# Shaping an antibody Fv against glycine cleavage system H protein

A loop lysine, ringed by aspartates from the antibody's heavy chain, marks this site on the glycine cleavage system H protein of *Chlorobium phaeobacteroides*. All structures and binding outcomes here are computed predictions, not measurements.

Target sequence: MNFPDDLRYTSDHEWVKVLDDGKVRVGITDFAQSELGDIVFVETKPVGTVLKQQDIFGTVEAVKTVADLFAPVTGKINAVNDALDAAEIVNSSPYDEGWMIEIIVDDPEQVNALMTVQEYKKTVGE

Starting Fv: VH: QVQLVQSGAEVKKPGASVKVSCKASGYTSGSNNIHWVRQAPGQGLEWMGYIDIGDGDTKYNEKFKGKATMTSDTSASTAYMELSSLRSDDTAVYYCARRIHNILSGETYWGQGTTVTVSS VL: DIVMTQSPSTLSASVGDRVTITCKASQSVMRAVAWYQQKPGKAPKLLISDASNLQSGVPSRFSGSGSGTEFTLTISSLQPDDFATYFCQQRMDNAHTFGQGTKLEIK

Predicted structure:
């Protein structure tokens, strides 16, 4: 399993990458995609949606199950990854091409409170 | 173990108020929202609203605005719902519920219910 | 708030029957629909989440399907323990509204 050191993580198995200007990118971890199996569909709420931390921002449909995607931080959806029409990129490139939404963050302290890679590895038994 | 424990049954007269509590315990991940659900005798489930026990944020079903007031005590992990100006049609079981989730699993936990009886 | 319209309100069936209960949402809820079973005097029990995810310990004769605005709960071969009231619930937003319920009665 790959767990990049420069990301923050949630107990919902989402990763958060800090960008410039108070923005973050969000996706699901390598652990999460491996446990879901082959992903066939990803749907997110549109750009401009206001999210509170832990609101649903979308769904992932895998062959064997459906999962909800939860906002890791409070903010507004700034961008949605157009490449998600090819949903298998979430399996093949979860941390790079398979990002899902970009959020303009309301409270930077929510980002600072997210799990480090060490805390997340402990959660998944790595 | 995750639990939601509610306060005991109440018998009230019309015009009175009642305050129901819901204490959350156990390890939890996911939303801090505690939802309140009403079920009148022989009737279905009605979503009344929620409170975020972490910051006190609330959302009410329009039907219950002015009837229900939701508050919380973050340090006690407890949600409260006060019903005012009670009438006989406020007689119901009131449940609290909380969704615990991650992308791989999700559970919804329910309190045991609090019966509120309004009679003259 | 998103309105969930559930049908039928009452369903009479015999042991061994296949039964289907339908919920329609007033707007798209993606797949964020749950189904509950409730027996008298008890809190509701979650059967299915995200339209089709069967919960642990729930018999495989229960299944769910649908996306967007129309959802179904199916019991493939009705058992005596299945006579109860069933509710759908949407979870797309934080206003977790319910359908009106379906009382499943023994014929």
């Amino acid at each position: 399993m790959n767990f990049p050191d420069d990301l923050r993580y949630t107990s919902d198995h989402e990763w958060v990458k800090v960008l410039d200007d108070g923005k973050v990118r969000v996706g699901i971890t390598d652990f999460a995609q491996s446990e879901l199996g082959d992903i066939v569909f990803v749907e997110t709420k549109p750009v401009g949606t206001v999210l509170k931390q832990q609101d649903i921002f979308g769904t992932v449909e895998a062959v064997k199950t459906v999962a909800d995607l939860f906002a890791p931080v409070t903010g507004k959806i700034n961008a949605v990854n157009d490449a998600l029409d090819a949903a298998e990129i979430v399996n093949s490139s979860p941390y790079d091409e398979g990002w899902m939404i970009e959020i303009i963050v309301d409270d930077p302290e929510q980002v600072n409170a997210l799990m480090t890679v060490q805390e997340y590895k402990k959660t998944v038994g790595e | 173990q995750v639990q939601l424990v509610q306060s005991g049954a109440e018998v009230k007269k019309p015009g009175a108020s009642v305050k129901v509590s819901c204490k959350a315990s156990g390890y939890t991940s996911g939303s801090n929202n505690i939802h309140w659900v009403r079920q009148a005798p022989g009737q279905g489930l009605e979503w009344m609203g929620y409170i975020d026990i972490g910051d006190g944020d609330t959302k009410y079903n329009e039907k219950f605005k002015g009837k229900a007031t939701m508050t919380s005590d973050t340090s006690a992990s407890t949600a409260y719902m006060e019903l005012s100006s009670l009438r006989s049609d406020d007689t119901a079981v009131y449940y609290c519920a909380r969704r615990i989730h991650n992308i791989l699993s999700g559970e919804t936990y329910w309190g045991q219910g609090t019966t509120v009886t309004v009679s003259s | 708030d998103i309105v969930m319209t559930q049908s039928p309100s009452t369903l009479s069936a015999s042991v061994g029957d296949r039964v289907t209960i339908t919920c329609k949402a007033s707007q798209s809820v993606m797949r964020a629909v749950a189904w509950y079973q409730q027996k008298p005097g008890k809190a509701p029990k979650l059967l299915i989440s995200d339209a089709s995810n069967l919960q642990s310990g729930v018999p495989s004769r229960f299944s769910g399907s649908g996306s967007g605005t129309e959802f179904t709960l199916t019991i493939s071969s009705l058992q005596p323990d299945d006579f109860a009231t069933y509710f759908c619930q949407q979870r797309m937003d934080n206003a977790h509204t319910f359908g009106q319920g379906t009382k499943l009665e023994i014929k």

H: and L: mark the binder's heavy and light chains, and unprefixed residues belong to the target. Numbering runs sequentially along each chain.

That lysine is K52, which forms salt bridges with H:D52, H:D55 and H:D57. In CDR-H3, H:R99 pairs with D68, while H:I103 and H:L104 lean on a target helix. The light chain meets strand residues such as E43, E61 and V66, and loop residues K45 and D55. Each variant is built on the running best and compared with it.

## The light chain around K45 and E61

Q: Would H:G30Q, L:N53Y, L:M92W and L:N94H together make the Fv bind any differently from the starting design?

A: Yes, far more weakly, the prediction says. The start remains the running best. There, L:N53 hydrogen-bonds to T65 and the V66 backbone, L:M92 holds K45, L:N94 hydrogen-bonds to D55, and H:G30 grazes Q54. The larger replacements may not fit, but the variant cannot be placed reliably on the target, so no single substitution can be blamed.

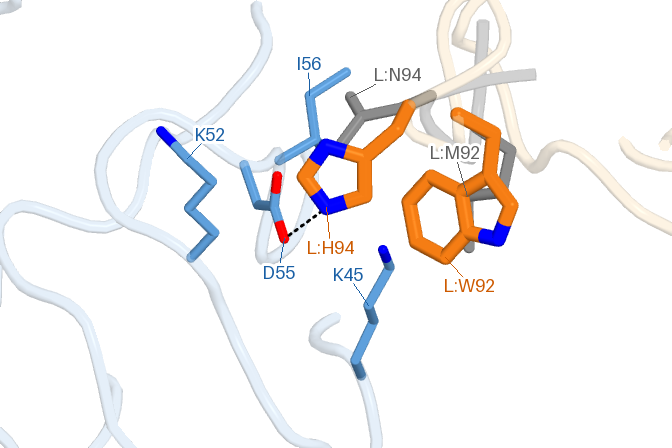
L:M92W and L:N94H near K45, K52 and D55, with old side chains gray, new ones orange and target residues blue. Each close-up shows one of several predicted models, with close polar atoms joined by dashes; only those that persist from model to model count as bonds in the text.

Q: In which direction do L:R31K and L:M92Y push binding?

A: Upward, by prediction, and both enter the running best. In CDR-L1, arginine rests against E61 and V66; lysine keeps the V66 contact and forms a salt bridge with E61. In CDR-L3, tyrosine preserves methionine's packing and backbone hydrogen bond with K45. Either the charge pair or the ring could contribute.

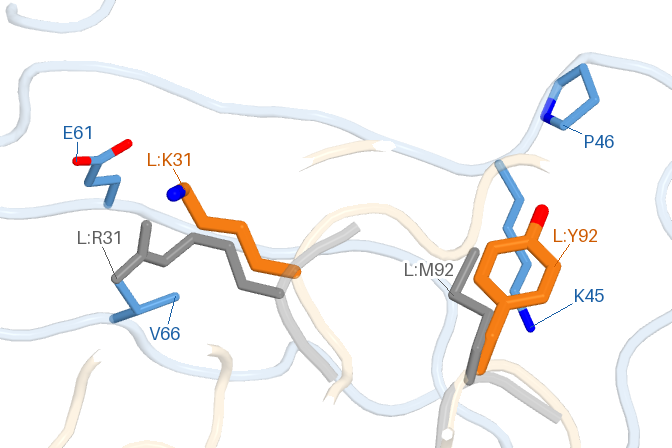
L:R31K and L:M92Y with K45, P46, E61 and V66.

Q: What consequence would you predict for target engagement from L:Y92F?

A: Probably no change, so tyrosine stays. Phenylalanine lies against K45 in the same way, and the hydrogen bond comes from the binder's backbone. The tyrosine hydroxyl therefore appears dispensable.

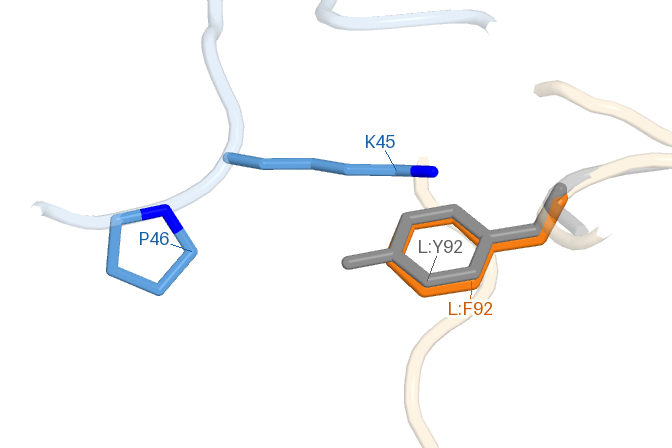
L:Y92F beside K45 and P46.

Q: What is the expected affinity change for the L:K31G variant?

A: A predicted decrease, and lysine is retained. Glycine has no side chain to reach E61 or V66, so both the salt bridge and the packing disappear. That loss, perhaps along with a looser loop, seems to outweigh new heavy-chain contacts with S11, D12 and F70.

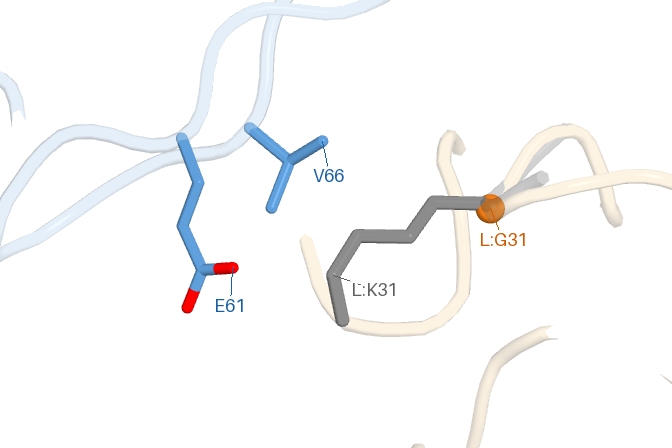
L:K31G beside E61 and V66.

Q: What happens to binding if we go with L:K31Q?

A: Modelled binding is roughly unchanged, and the running best stands. Glutamine gives up the E61 salt bridge but still rests on V66. Set beside the glycine result, this suggests that reaching V66 matters more than carrying a positive charge.

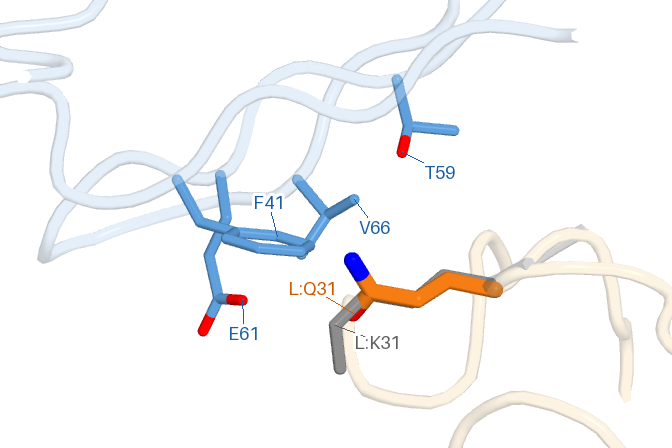
L:K31Q among F41, T59, E61 and V66.

## Both chains around I56 and D68

Q: Are H:R99H, L:R91Y, L:Y92E and L:N94R worth making together?

A: Not for binding, where no change is expected. None is kept. L:E92 adds a salt bridge to K45, L:Y91 settles against I56, and L:R94 replaces a hydrogen bond to D55 with a salt bridge. However, L:R94 also approaches the positive K52, and H:H99 loses the pairing with D68. Gains and losses may cancel.

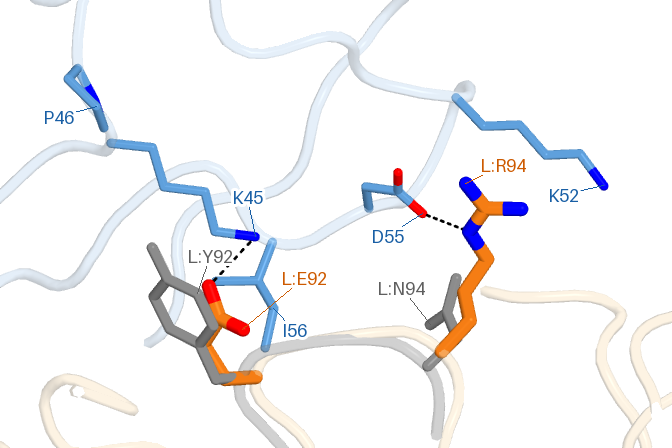
L:Y92E and L:N94R with K45, K52, D55 and I56.

Q: Would H:S31N, H:G106D, L:M30F and L:Y92L leave the Fv binding any differently from the running best?

A: Yes, it is predicted to bind far more weakly, and the variant is dropped. L:F30 puts a rigid ring against E43, T44, K45 and G58 in place of flexible methionine. L:L92 touches K45 and I56 but loses the backbone hydrogen bond. H:D106 brings negative charge near D68, while H:N31, like serine, only brushes Q54. Elsewhere, H:D55 loses its bridge to K52. Several of these changes could share the blame.

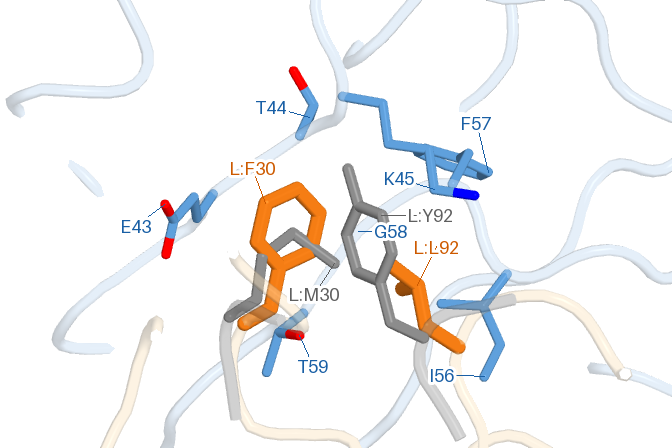
L:M30F and L:Y92L with E43, T44, K45, I56 and G58.

Q: In which direction do H:I53L, H:N102S, H:G106D and L:S52I move binding?

A: Slightly upward in the prediction, and all are carried forward. In CDR-L2, L:I52 covers T65 and V66, where serine hardly reaches V66. H:L53 remains without lasting contact, H:S102 stays at the fringe of S11, D12 and H13, and H:D106 again sits near the like-charged D68. Added nonpolar packing is a plausible cause, though not an isolated one. H:G106D is evidently tolerable in this combination.

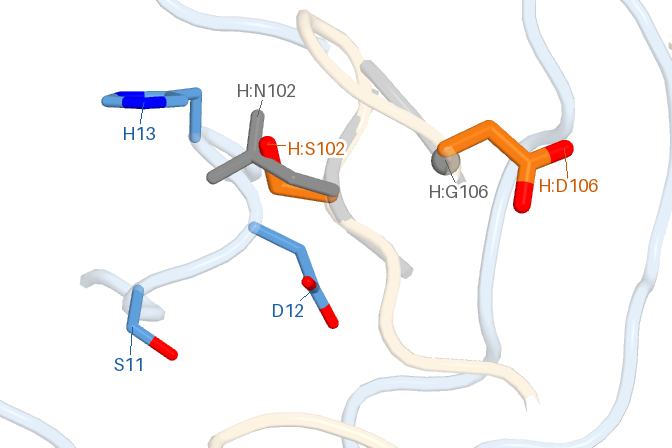
H:N102S and H:G106D, shown with S11, D12 and H13.

Q: What would you predict for target engagement after L:A32T?

A: Probably stronger engagement, and this becomes the running best. Alanine makes no lasting contact, whereas threonine reaches I56 on a target strand. A hydrogen bond from H:H101 to D12 also appears. The gain belongs to this lone substitution, whose slightly larger, branched side chain likely fills a gap beside I56.

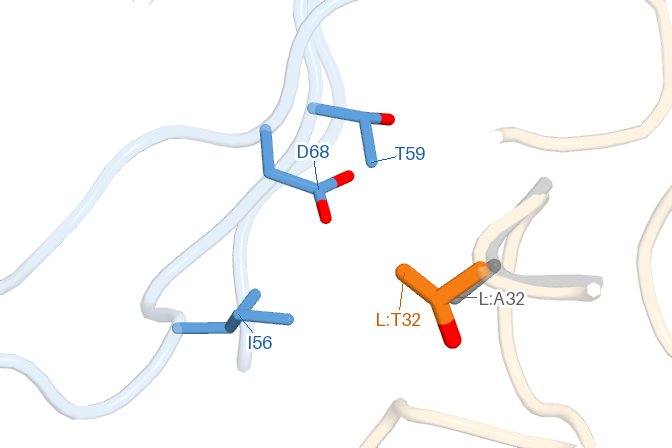
L:A32T among I56, T59 and D68.

Q: What affinity change is expected from H:R99W?

A: None to speak of is predicted, so arginine stays. Tryptophan loses the D68 salt bridge and finds no stable partner. Meanwhile H:H101 trades D12 and F70 for V66 and D68, and H:D106 is no longer close to D68. These adjustments may offset the lost bridge.

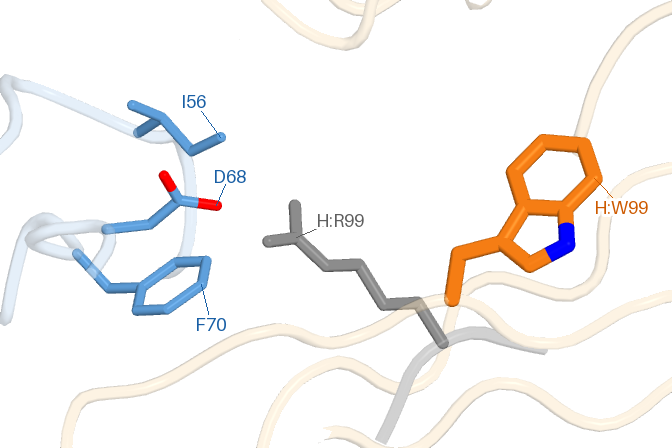
H:R99W with I56, D68 and F70.

## The K45 loop and the helix

Q: What happens to binding with L:Y92I?

A: Very little, as computed, and tyrosine remains. Isoleucine keeps both the packing and the backbone hydrogen bond with K45, so an aromatic ring seems unnecessary. Nearby, L:M30 gains contact with K45 while L:N94 loses its bond to D55.

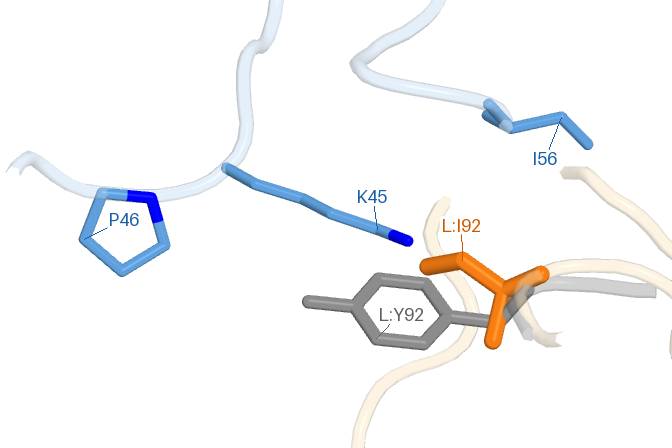
L:Y92I beside K45, P46 and I56.

Q: Is H:L104K worth making?

A: Not for binding, which is expected to stay level. Leucine is kept. It lies across H13 and helix residues F31, E35 and L36, whereas lysine contacts only E35, adding a salt bridge. The charge pair apparently just repays the lost hydrophobic packing.

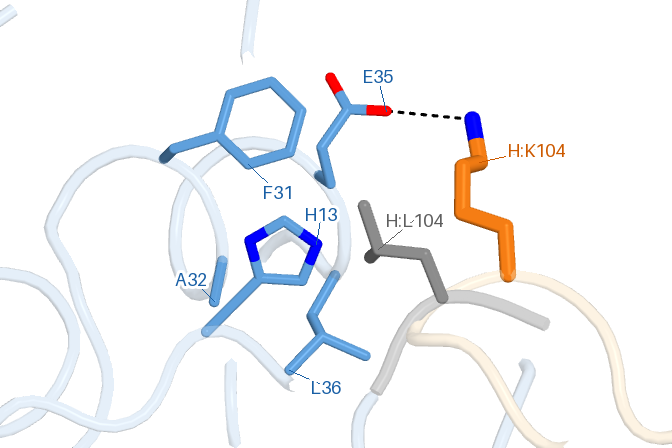
H:L104K with H13, F31, E35 and L36.

## The strands facing the light chain

Q: Would L:K31R, L:T32S, L:Y92F and L:N94S make the Fv bind any differently?

A: No, essentially no differently by prediction, and none is adopted. In the current running best, L:K31 touches E61 and V66 without a salt bridge, and arginine supplies one to E61. L:S32 exchanges I56 packing for a hydrogen bond to D68, L:F92 keeps hold of K45, and L:S94 lets go of D55. These trades seem to balance.

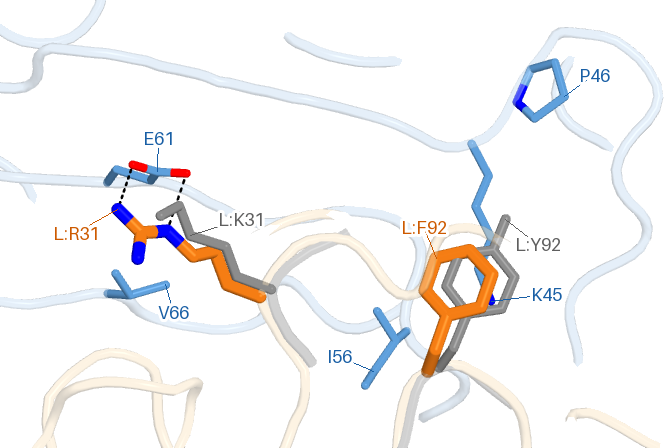
L:K31R and L:Y92F with K45, I56, E61 and V66.

Q: Which way does L:M30I push binding?

A: Downward, as modelled, so methionine stays. Its long, unbranched side chain spans E43, G58 and T59, while isoleucine reaches only T59. Across the interface, H:I103 also loses contact with A32, though it gains a backbone hydrogen bond with D12. A shorter, branched side chain probably fits this strand surface less well.

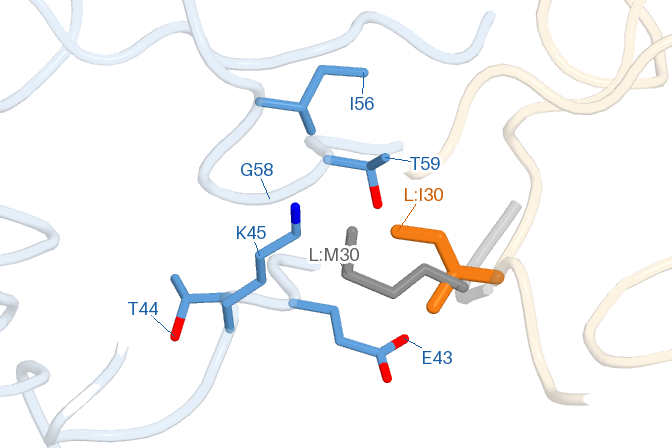
L:M30I near E43, K45, G58 and T59.

Q: What consequence do you predict from H:R99Y with L:M30R?

A: Probably much weaker engagement, and neither is kept. L:R30 leaves methionine's patch for F41 and a salt bridge with E61, while H:Y99 loses D68. The binder shifts on the target, and H:D52 parts from K52 and ends up near the like-charged D55. Since tryptophan is tolerated in place of H:R99, suspicion falls more on L:M30R, but this pair cannot settle the matter.

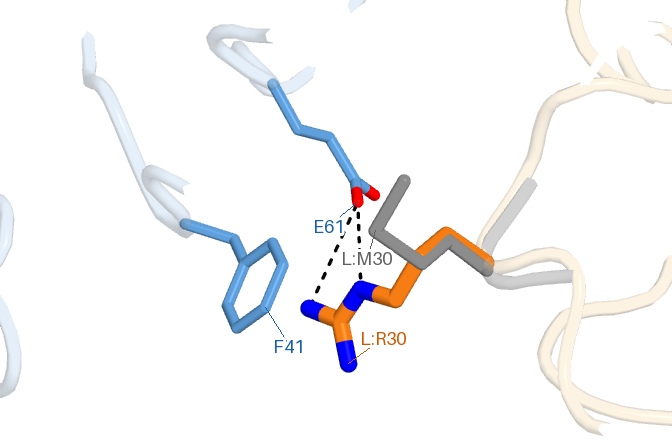
L:M30R near F41 and E61, with the earlier binder overlaid on the new pose.

Q: What is the expected affinity change for H:G30S, H:D57E, H:R99H and L:D50R combined?

A: A decrease is predicted, leaving the running best unchanged. L:R50 turns a like-charge approach to D68 into a salt bridge and extends its packing from V66 to A67 and D68. H:E57 still pairs with K52, and H:S30 remains peripheral. Against that, H:H99 loses the D68 bridge and H:H101 its bond to D12. Similar losses are tolerated in other variants, so the contacts do not clearly explain the drop.

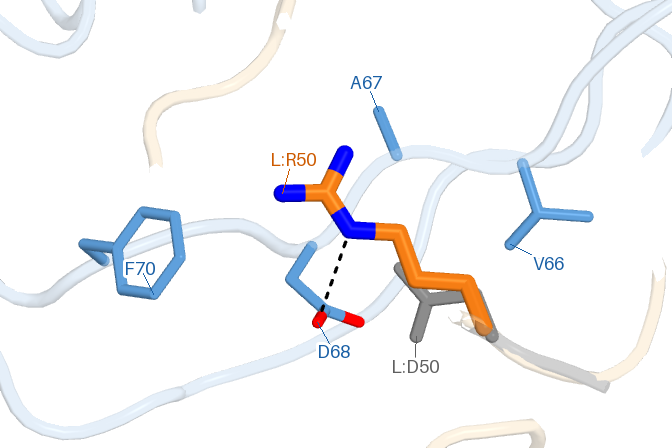
L:D50R with V66, A67, D68 and F70.

## The whole interface

The best design overall is the L:A32T variant, which also carries L:R31K, L:M92Y, L:S52I, H:I53L, H:N102S and H:G106D. It is predicted to bind far better than the start, with a confidently modelled interface.

Final Fv: VH: QVQLVQSGAEVKKPGASVKVSCKASGYTSGSNNIHWVRQAPGQGLEWMGYIDLGDGDTKYNEKFKGKATMTSDTSASTAYMELSSLRSDDTAVYYCARRIHSILSDETYWGQGTTVTVSS VL: DIVMTQSPSTLSASVGDRVTITCKASQSVMKTVAWYQQKPGKAPKLLISDAINLQSGVPSRFSGSGSGTEFTLTISSLQPDDFATYFCQQRYDNAHTFGQGTKLEIK

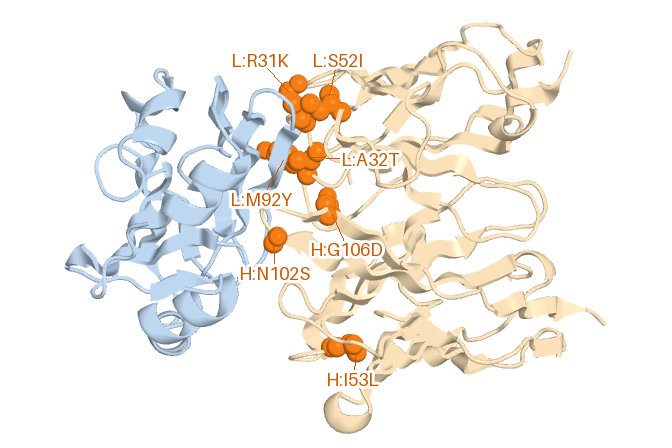
The final complex, with the target pale blue, the binder pale orange and side chains that differ from the start as orange spheres.

The predictions favor close packing by the light chain along the target's strands: flexible methionine at L:30, threonine at L:32 against I56, and a side chain at L:31 long enough to reach V66, charged or not. Isoleucine at L:52 may add to this. At L:92, tyrosine, phenylalanine and isoleucine all serve, each keeping the packing and backbone hydrogen bond with K45.

The favored design also retains the CDR-H2 aspartates around K52, hydrophobic H:I103 against the helix and neighboring strands, and the hydrogen bonds of L:N53, although none of these is tested alone. H:R99 and H:L104 each tolerate a very different side chain.

The predictions argue against glycine at L:31, against replacing L:M30 with isoleucine and, less certainly, against phenylalanine or arginine there. Combinations that break a K52 salt bridge fare poorly. Adding salt bridges is no dependable route to stronger predicted binding, so look first for small gaps that a modestly larger side chain can fill.